# A helical minibinder on a ChrR-like cupin domain

The binder covers a mixed surface on its target, a bacterial ChrR-like cupin domain-containing protein. A proline-rich loop and a nearby tryptophan offer a largely nonpolar patch, while the adjoining strands present arginines.

Target sequence: MAKSSDDANVDLRVPVAVHVESLAWLPSPSPTVWRRTLYREGGEFGPVTSVVRYDARSAFAPHSHPEGEEILVLEGVFSDEHGDYPAGTYLLNPPGSSHKPASREGCVLFVRLRQYGGEGRLARALDTNALDWTATDNADVLERPLYAQAGFPETISLQQWRPGARVSIPGSDRPREILVLEGAVESPLGVHPATSWLRWPASSGGVELQAPGGARVYCR

Starting binder sequence: SEGLSERERQLAGMIERFHRVFAEIVLKRFRARGGRLSPEDVEELQREYREMYRQMLLQLFDQV

Predicted structure:
Amino acid sequence: MAKSSDDANVDLRVPVAVHVESLAWLPSPSPTVWRRTLYREGGEFGPVTSVVRYDARSAFAPHSHPEGEEILVLEGVFSDEHGDYPAGTYLLNPPGSSHKPASREGCVLFVRLRQYGGEGRLARALDTNALDWTATDNADVLERPLYAQAGFPETISLQQWRPGARVSIPGSDRPREILVLEGAVESPLGVHPATSWLRWPASSGGVELQAPGGARVYCR
Amino acid sequence: SEGLSERERQLAGMIERFHRVFAEIVLKRFRARGGRLSPEDVEELQREYREMYRQMLLQLFDQV
């Protein structure tokens, strides 16, 4: 097994902040698909978290997603044989599912591969823009739940943080992640505008964050 | 029906596109530096090339 300063952010004990726009778009085997890798452990069969761009008129043969695929559509329209998914659509494709992806006008996606193993996960396809914002324990924070399922550890939501919010993310036995979608988040690592990806180690300590101008975020 | 020849064509295409991406990075750096590249700029670009090329090759089999 490779030890890896060469694999993107593989050391889960190290806090990470990536301003996604600072990354080059790297080619993929498809001439119309480009990637900005945020996390990759190992080679072709390892977990990957990335931002992916489809150029206009991308279309692919059917393929499957061993250990699952999560997608948040950031820009444009992503499609498969079941429909069109504009910006703000959240998809969870369980292990063993397959689809025939395409994008007529192009799109940008936040993608998580091979990180949703286990039998019995339910698929999700949500227009997050149509969800109600609901209260949380923090008066400065509203949320839109995206995925939580009994028997599985992940809890995923979008959150709206009002200007001036202070947000405590408690520690967990798994790494915690935020993708900044609008506004900016301040952390011990600095100021993180949209679009930035943040990850904290599994640990007892948690993290304190602020959004002086407000923010909208994906939380995992 | 994906044979070795098709995978060879995909890899060659990836490598070709990578070098076009990297050429634009070099040109952007050159312009940002006022039309010059110092020895330090060249060493930074060499490190970036190695890191990016390796990342590109590792994702040869990823699909969405």
């Amino acid at each position: 097994m490779a030890k890896s300063s060469d694999d993107a952010n593989v050391d889960l004990r190290v806090p990470v902040a990536v301003h996604v726009e600072s990354l080059a778009w790297l080619p993929s085997p498809s001439p119309t698909v480009w990637r900005r890798t945020l996390y990759r452990e190992g080679g072709e069969f390892g977990p990957v978290t990335s931002v992916v761009r489809y150029d206009a008129r991308s279309a692919f043969a059917p393929h499957s997603h061993p250990e699952g695929e999560e997608i948040l559509v950031l820009e444009g329209v992503f499609s498969d044989e079941h429909g069109d998914y504009p910006a703000g659509t959240y998809l969870l494709n369980p292990p063993g599912s397959s689809h025939k992806p395409a994008s007529r006008e192009g799109c940008v996606l936040f993608v998580r591969l091979r990180q949703y193993g286990g039998e019995g996960r339910l698929a999700r396809a949500l227009d997050t823009n149509a969800l109600d914002w609901t209260a949380t324990d923090n008066a400065d924070v509203l949320e839109r739940p995206l995925y939580a399922q009994a028997g599985f550890p992940e809890t995923i939501s979008l959150q709206q943080w009002r200007p001036g919010a202070r947000v405590s993310i408690p520690g967990s036995d798994r790494p915690r992640e935020i993708l900044v979608l609008e506004g900016a988040v301040e952390s011990p690592l600095g100021v993180h505008p949209a679009t930035s990806w943040l990850r904290w180690p599994a640990s007892s300590g948690g993290v304190e964050l602020q959004a002086p101008g407000g923010a909208r975020v994906y939380c995992r | 029906s994906e044979g070795l020849s098709e995978r060879e064509r995909q890899l060659a295409g990836m490598i070709e596109r990578f070098h076009r991406v990297f050429a634009e990075i070099v040109l952007k750096r050159f312009r940002a530096r006022g039309g010059r590249l110092s020895p330090e700029d060249v060493e930074e670009l060499q490190r970036e090339y190695r890191e990016m090329y390796r990342q590109m090759l590792l994702q040869l089999f990823d699909q969405v």

The binder has two helices and a short tail. On the first helix, Gln10, Met14, Arg17, Phe18 and Val21 lie against target Trp34 and the loop from Leu26 to Pro31. The second helix meets the same loop and, with the tail, reaches target Arg35, Arg40 and Glu44.

The structures are models, and every statement about binding is a prediction drawn from them, not a measurement. Each step alters the best design so far, the parent, and is compared with it.

## Step 1: Met56Tyr

Met56, on the binder's second helix, rests against target Pro27. With tyrosine here, computed binding falls sharply, and the parent stays. The variant has no reliable placement on the target, possibly because a rigid ring cannot fit where flexible methionine does.

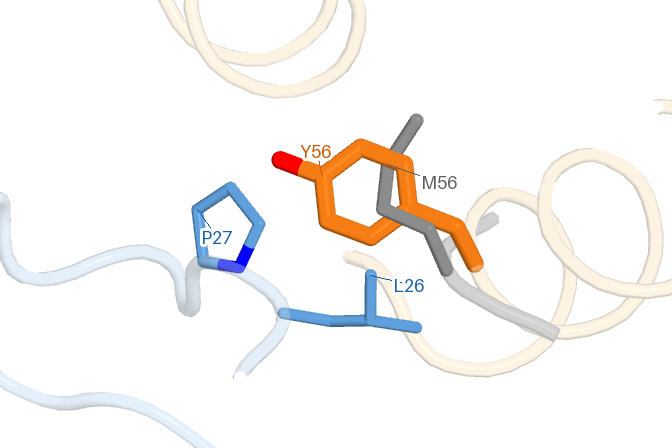
Met56Tyr beside target Leu26 and Pro27, with the old side chain gray, the new one orange and target residues blue. Here and below, any dashes link polar atoms that lie close in one sampled model; some don't hold up in repeat predictions, and the text doesn't count them.

## Step 2: Gln59Asn

Binder Gln59, near the end of the second helix, leans on target Arg35. Shortened to asparagine, it scores above the parent and is carried forward. Asn59 keeps that contact, hydrogen-bonds to target Thr37 and Arg40, and bonds through its backbone to Arg35. Binder Asp62 also reaches target Leu113. Removing one methylene probably places the amide better among these polar partners.

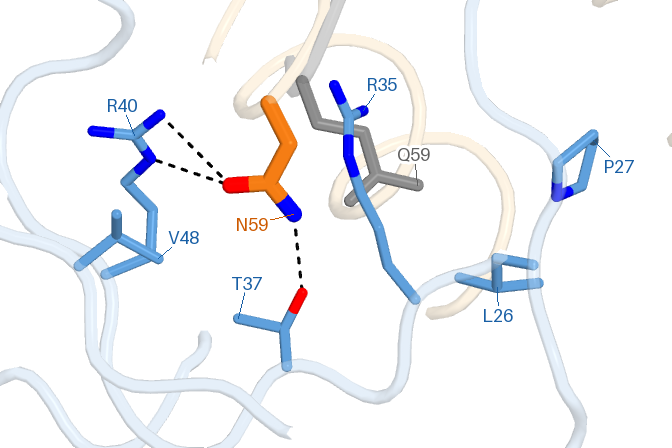
Gln59Asn with target Arg35, Thr37 and Arg40.

## Step 3: Gln10Tyr and Met56Asp

Both binder residues face the target's proline-rich loop, Gln10 at Pro29 and Met56 at Pro27. The variant is expected to be a much weaker binder and is dropped. Its position on the target is uncertain. A carboxylate against nonpolar proline is a plausible cost, but the two effects cannot be separated.

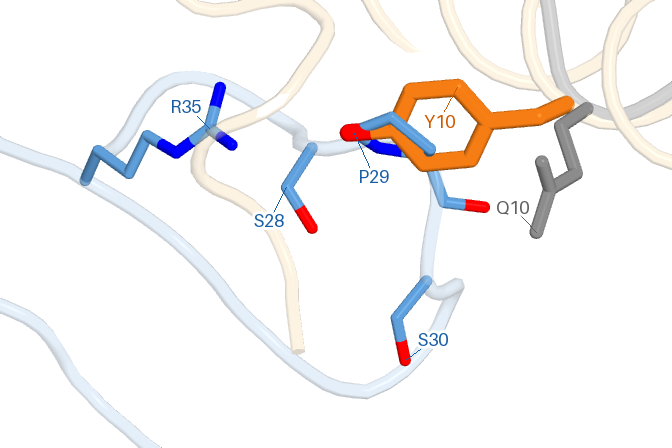
Gln10Tyr, overlaid on the parent's pose, near target Ser28, Pro29 and Ser30.

## Step 4: Pro39Arg

Pro39 sits at the start of the binder's second helix and has no lasting contact with the target. Computed binding goes up with arginine, making this the new parent. Arg39 finds no steady partner on the target either, so the contacts do not explain the gain.

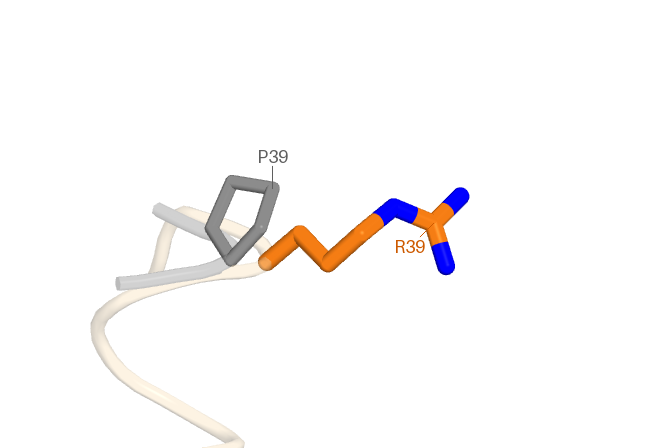
Pro39Arg, with no target residue near enough to draw.

## Step 5: Arg54Glu and Asn59Glu

In the current parent, second-helix Arg54 forms a salt bridge with target Asp7 and a hydrogen bond to the backbone of Asp6. Binder Asn59 touches target Arg35 and bonds to Arg40 and the Pro27 backbone. The double glutamate scores far below the parent and is set aside. No dependable complex emerges. Repulsion between Glu54 and the target aspartates could contribute, as could losing the short amide at 59.

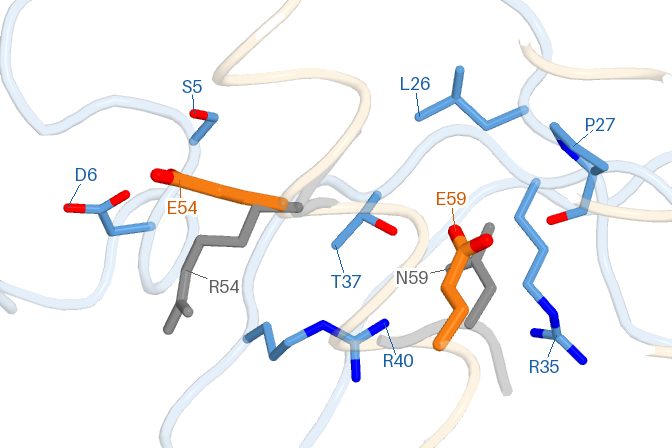
Arg54Glu and Asn59Glu, overlaid on the parent's pose, with target Asp6, Pro27, Arg35 and Arg40.

## Step 6: Gln10Met and Arg17Leu

On the binder's first helix, Gln10 touches target Pro29, while Arg17 lies against Pro27, Pro31 and Trp34 and hydrogen-bonds to the Ser28 backbone. Computed binding drops steeply, so neither substitution is kept. The variant cannot be placed with confidence. Leucine lacks arginine's reach and side-chain hydrogen bonding, a likely cost, although Met10 may share the blame.

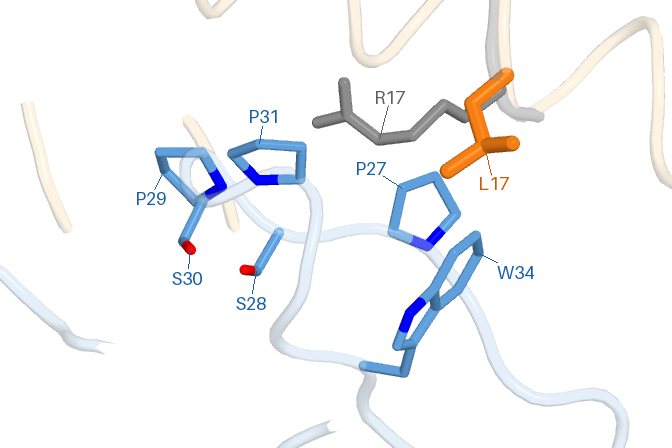
Arg17Leu, overlaid on the parent's pose, among target Pro27, Ser28, Pro31 and Trp34.

## Step 7: Gln55Tyr

Gln55, on the binder's second helix, only grazes target Asp6, Ala8, Leu26, Thr37 and Arg40. The tyrosine variant is expected to bind far more weakly, and the parent stands. The ring settles against target Ala8 and Thr37, and the backbones of binder Leu58 and Asn59 gain bonds to Arg40 and Arg35, respectively. However, Asn59 loses its bond to target Pro27, and binder Asp62 its contact with Arg35. The added bulk may disturb its neighbors' fit.

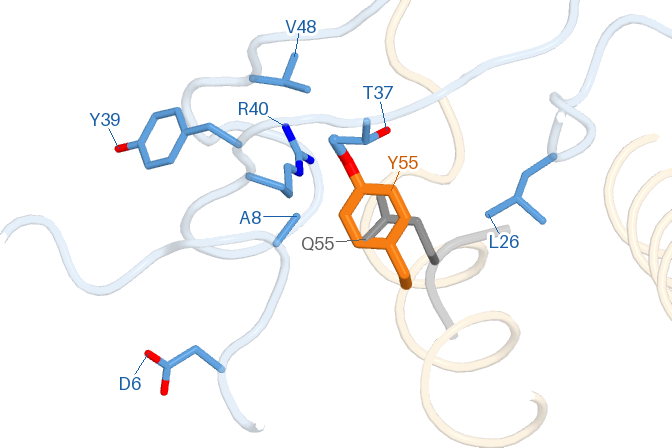
Gln55Tyr with target Ala8, Leu26, Thr37 and Arg40.

## Step 8: Val21Ser

Binder Val21, on the first helix, sits against target Trp34. Serine scores below the parent and is not retained. It hardly reaches the indole, suggesting a loss of useful nonpolar contact. Elsewhere, binder Met52 gains contact with target Ala24, and binder Arg54 trades its Asp7 salt bridge for a bond to the Ser5 backbone.

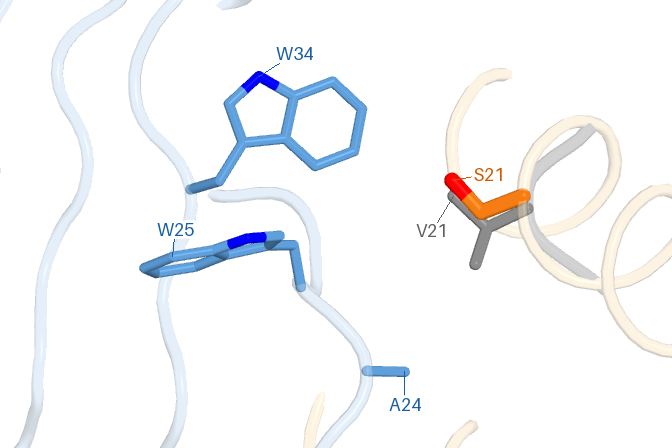
Val21Ser near target Ala24, Trp25 and Trp34.

## Step 9: Asn59Trp

Binder Asn59 lies against target Arg35, bonding to Arg40 and the Pro27 backbone. Tryptophan sends computed binding far down, so asparagine remains. There is no trustworthy bound arrangement to inspect, but an indole is probably too large for the site and unable to reproduce the amide's bonds.

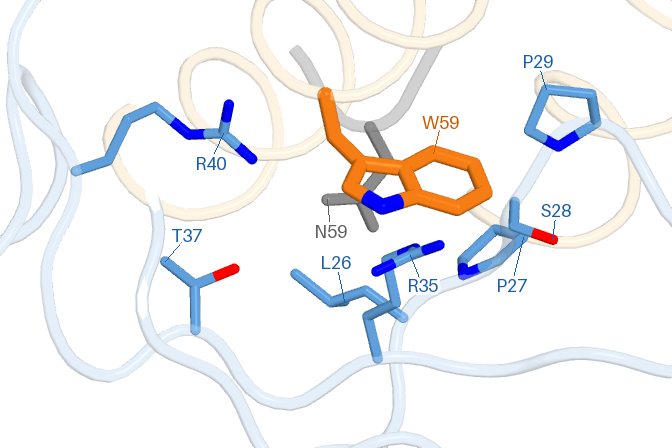
Asn59Trp, overlaid on the parent's pose, with target Pro27, Arg35 and Arg40.

## Step 10: Asp62Glu

Asp62, in the binder's tail, forms a salt bridge with target Arg40 and touches Arg35, Val48 and Leu113. Glutamate scores about level with the parent, which is retained. The salt bridge survives, the Leu113 contact goes, and the backbone of binder Gln55 gains a bond to Arg40. The shared negative charge may matter more than length.

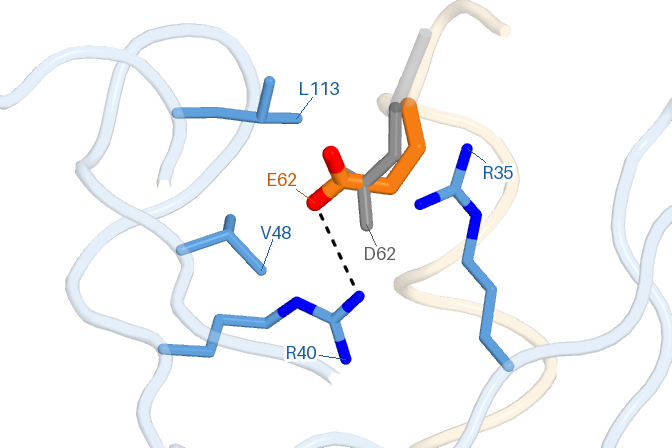
Asp62Glu with target Arg35, Arg40, Val48 and Leu113.

## Step 11: Leu60Trp

Leu60, late in the binder's second helix, just brushes target Pro29. With tryptophan the design is expected to be a stronger binder, and it becomes the parent. Trp60 now rests on Pro29, and the favorable pairing of aromatic and proline rings is a likely reason. Binder Arg17 adds a bond to the Pro29 backbone, the Leu58 backbone bonds to target Arg40, and Asn59 meets target Ser28.

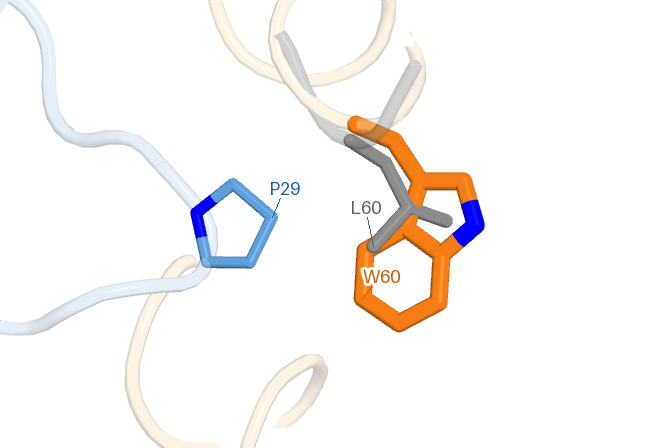
Leu60Trp beside target Pro29.

## Step 12: Arg7Glu and Gln63Pro

Binder Arg7, on the first helix, has no persistent target contact, while Gln63 in the tail touches the target's His63. Computed binding rises, and both substitutions are carried forward. Glu7 stays unengaged. Pro63 nestles against target His65 and Leu113 and bonds through its backbone to Arg35. Binder Val64 gains contact with target Phe60 and His63, though Met14 leaves target Pro27. Proline may hold the tail in a useful shape, but neither substitution is tested alone.

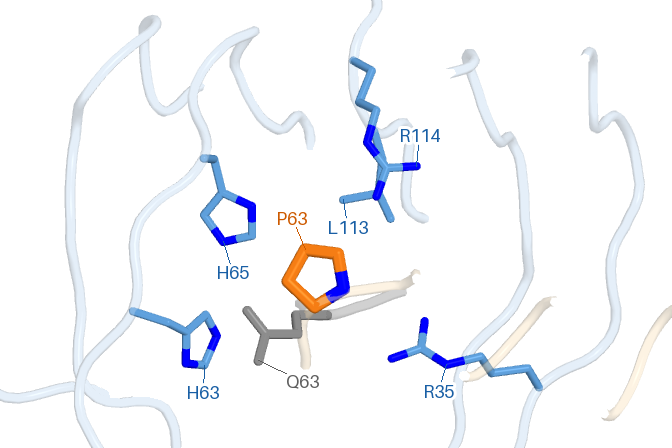
Gln63Pro with target Arg35, His63, His65 and Leu113.

## Step 13: Phe61Tyr

Phe61 ends the binder's second helix, touching target Glu44 and bonding through its backbone to Arg114. Computed binding is essentially unchanged with tyrosine, so phenylalanine stays. Tyr61 preserves both interactions and adds target Gly43, while binder Met14 regains Pro27. The hydroxyl appears tolerated but of little use.

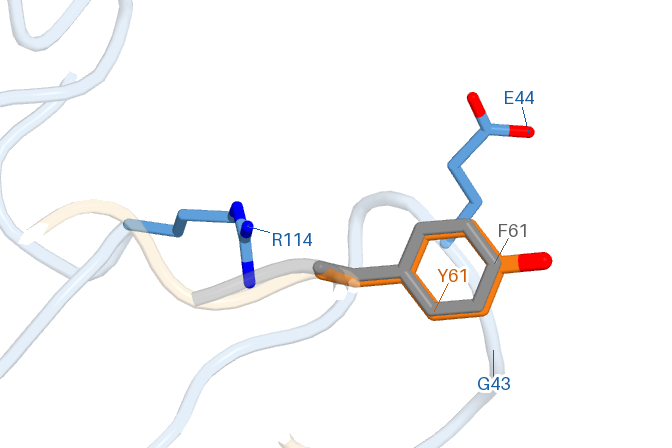
Phe61Tyr near target Gly43, Glu44 and Arg114.

## Step 14: Arg17Phe and Val64Asn

Binder Arg17 contacts target Pro27, Pro31 and Trp34 and bonds to the backbones of Ser28 and Pro29. The binder's terminal Val64 touches target Phe60 and His63, with a backbone bond to the latter. This pair scores far below the parent and is discarded. No convincing binding position is found. Phenylalanine cannot supply arginine's hydrogen bonds, and asparagine replaces a nonpolar group, so either or both could be responsible.

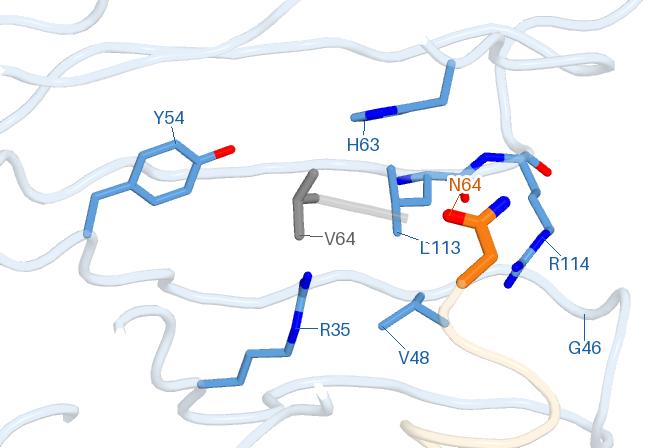
Val64Asn, overlaid on the parent's pose, with target Tyr54, His63 and Leu113.

## Step 15: Asn59Met

Binder Asn59 now touches target Ser28 and Arg35 while bonding to Arg40 and the Pro27 backbone. Methionine is expected to give a weaker binder and is not adopted. It lies against target Leu26, Ser28 and Arg35 without those hydrogen bonds. Binder Met14 regains Pro27, Gln10 loses Pro29, and Asp62 swaps its packing against Arg35 for a salt bridge. The new contacts apparently fail to make up for the amide.

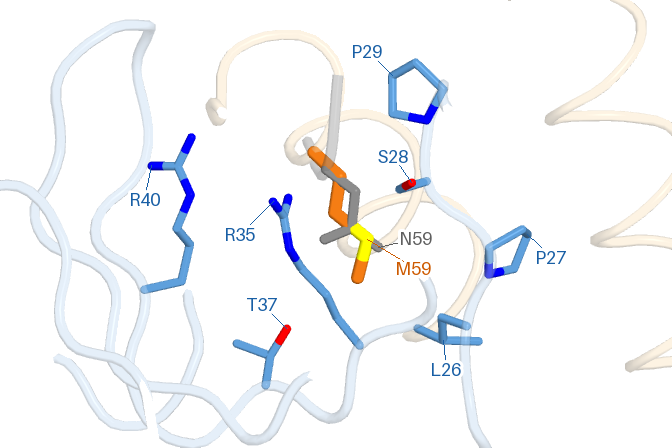
Asn59Met with target Leu26, Ser28, Arg35 and Arg40.

## The resulting design and what the target wants

The best design is the parent from step 12, carrying Arg7Glu, Pro39Arg, Gln59Asn, Leu60Trp and Gln63Pro. It is expected to be a much stronger binder than the start, and its interface is modeled with confidence.

Final binder sequence: SEGLSEEERQLAGMIERFHRVFAEIVLKRFRARGGRLSREDVEELQREYREMYRQMLLNWFDPV

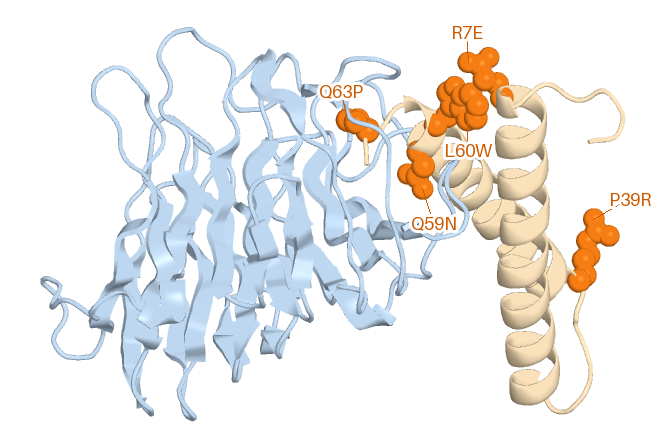
The final complex, with the target pale blue, the binder pale orange and side chains that differ from the start as orange spheres.

Over the target's proline-rich loop, the predictions favor fitted nonpolar side chains: binder Met14, Phe18, Met52 and Met56, with Trp60 on Pro29. Valine is preferred to serine at 21. Arg17 supplies both packing and hydrogen bonds to the loop's backbone and looks worth keeping, although it is only ever replaced alongside another residue.

Around target Arg35 and Arg40, they favor a short amide at binder position 59, where asparagine outranks glutamine, methionine and tryptophan, and accept either acid at 62. Either phenylalanine or tyrosine serves at 61. The best model also pairs binder Arg54 with target Asp7 and sets the Pro63 and Val64 tail against target Phe60, His63, His65 and Leu113.

The predictions argue against tyrosine at binder positions 55 and 56 and longer side chains at 59. Less firmly, because the evidence comes from paired substitutions, they discourage acids at 54 and 56 and a polar residue at 64.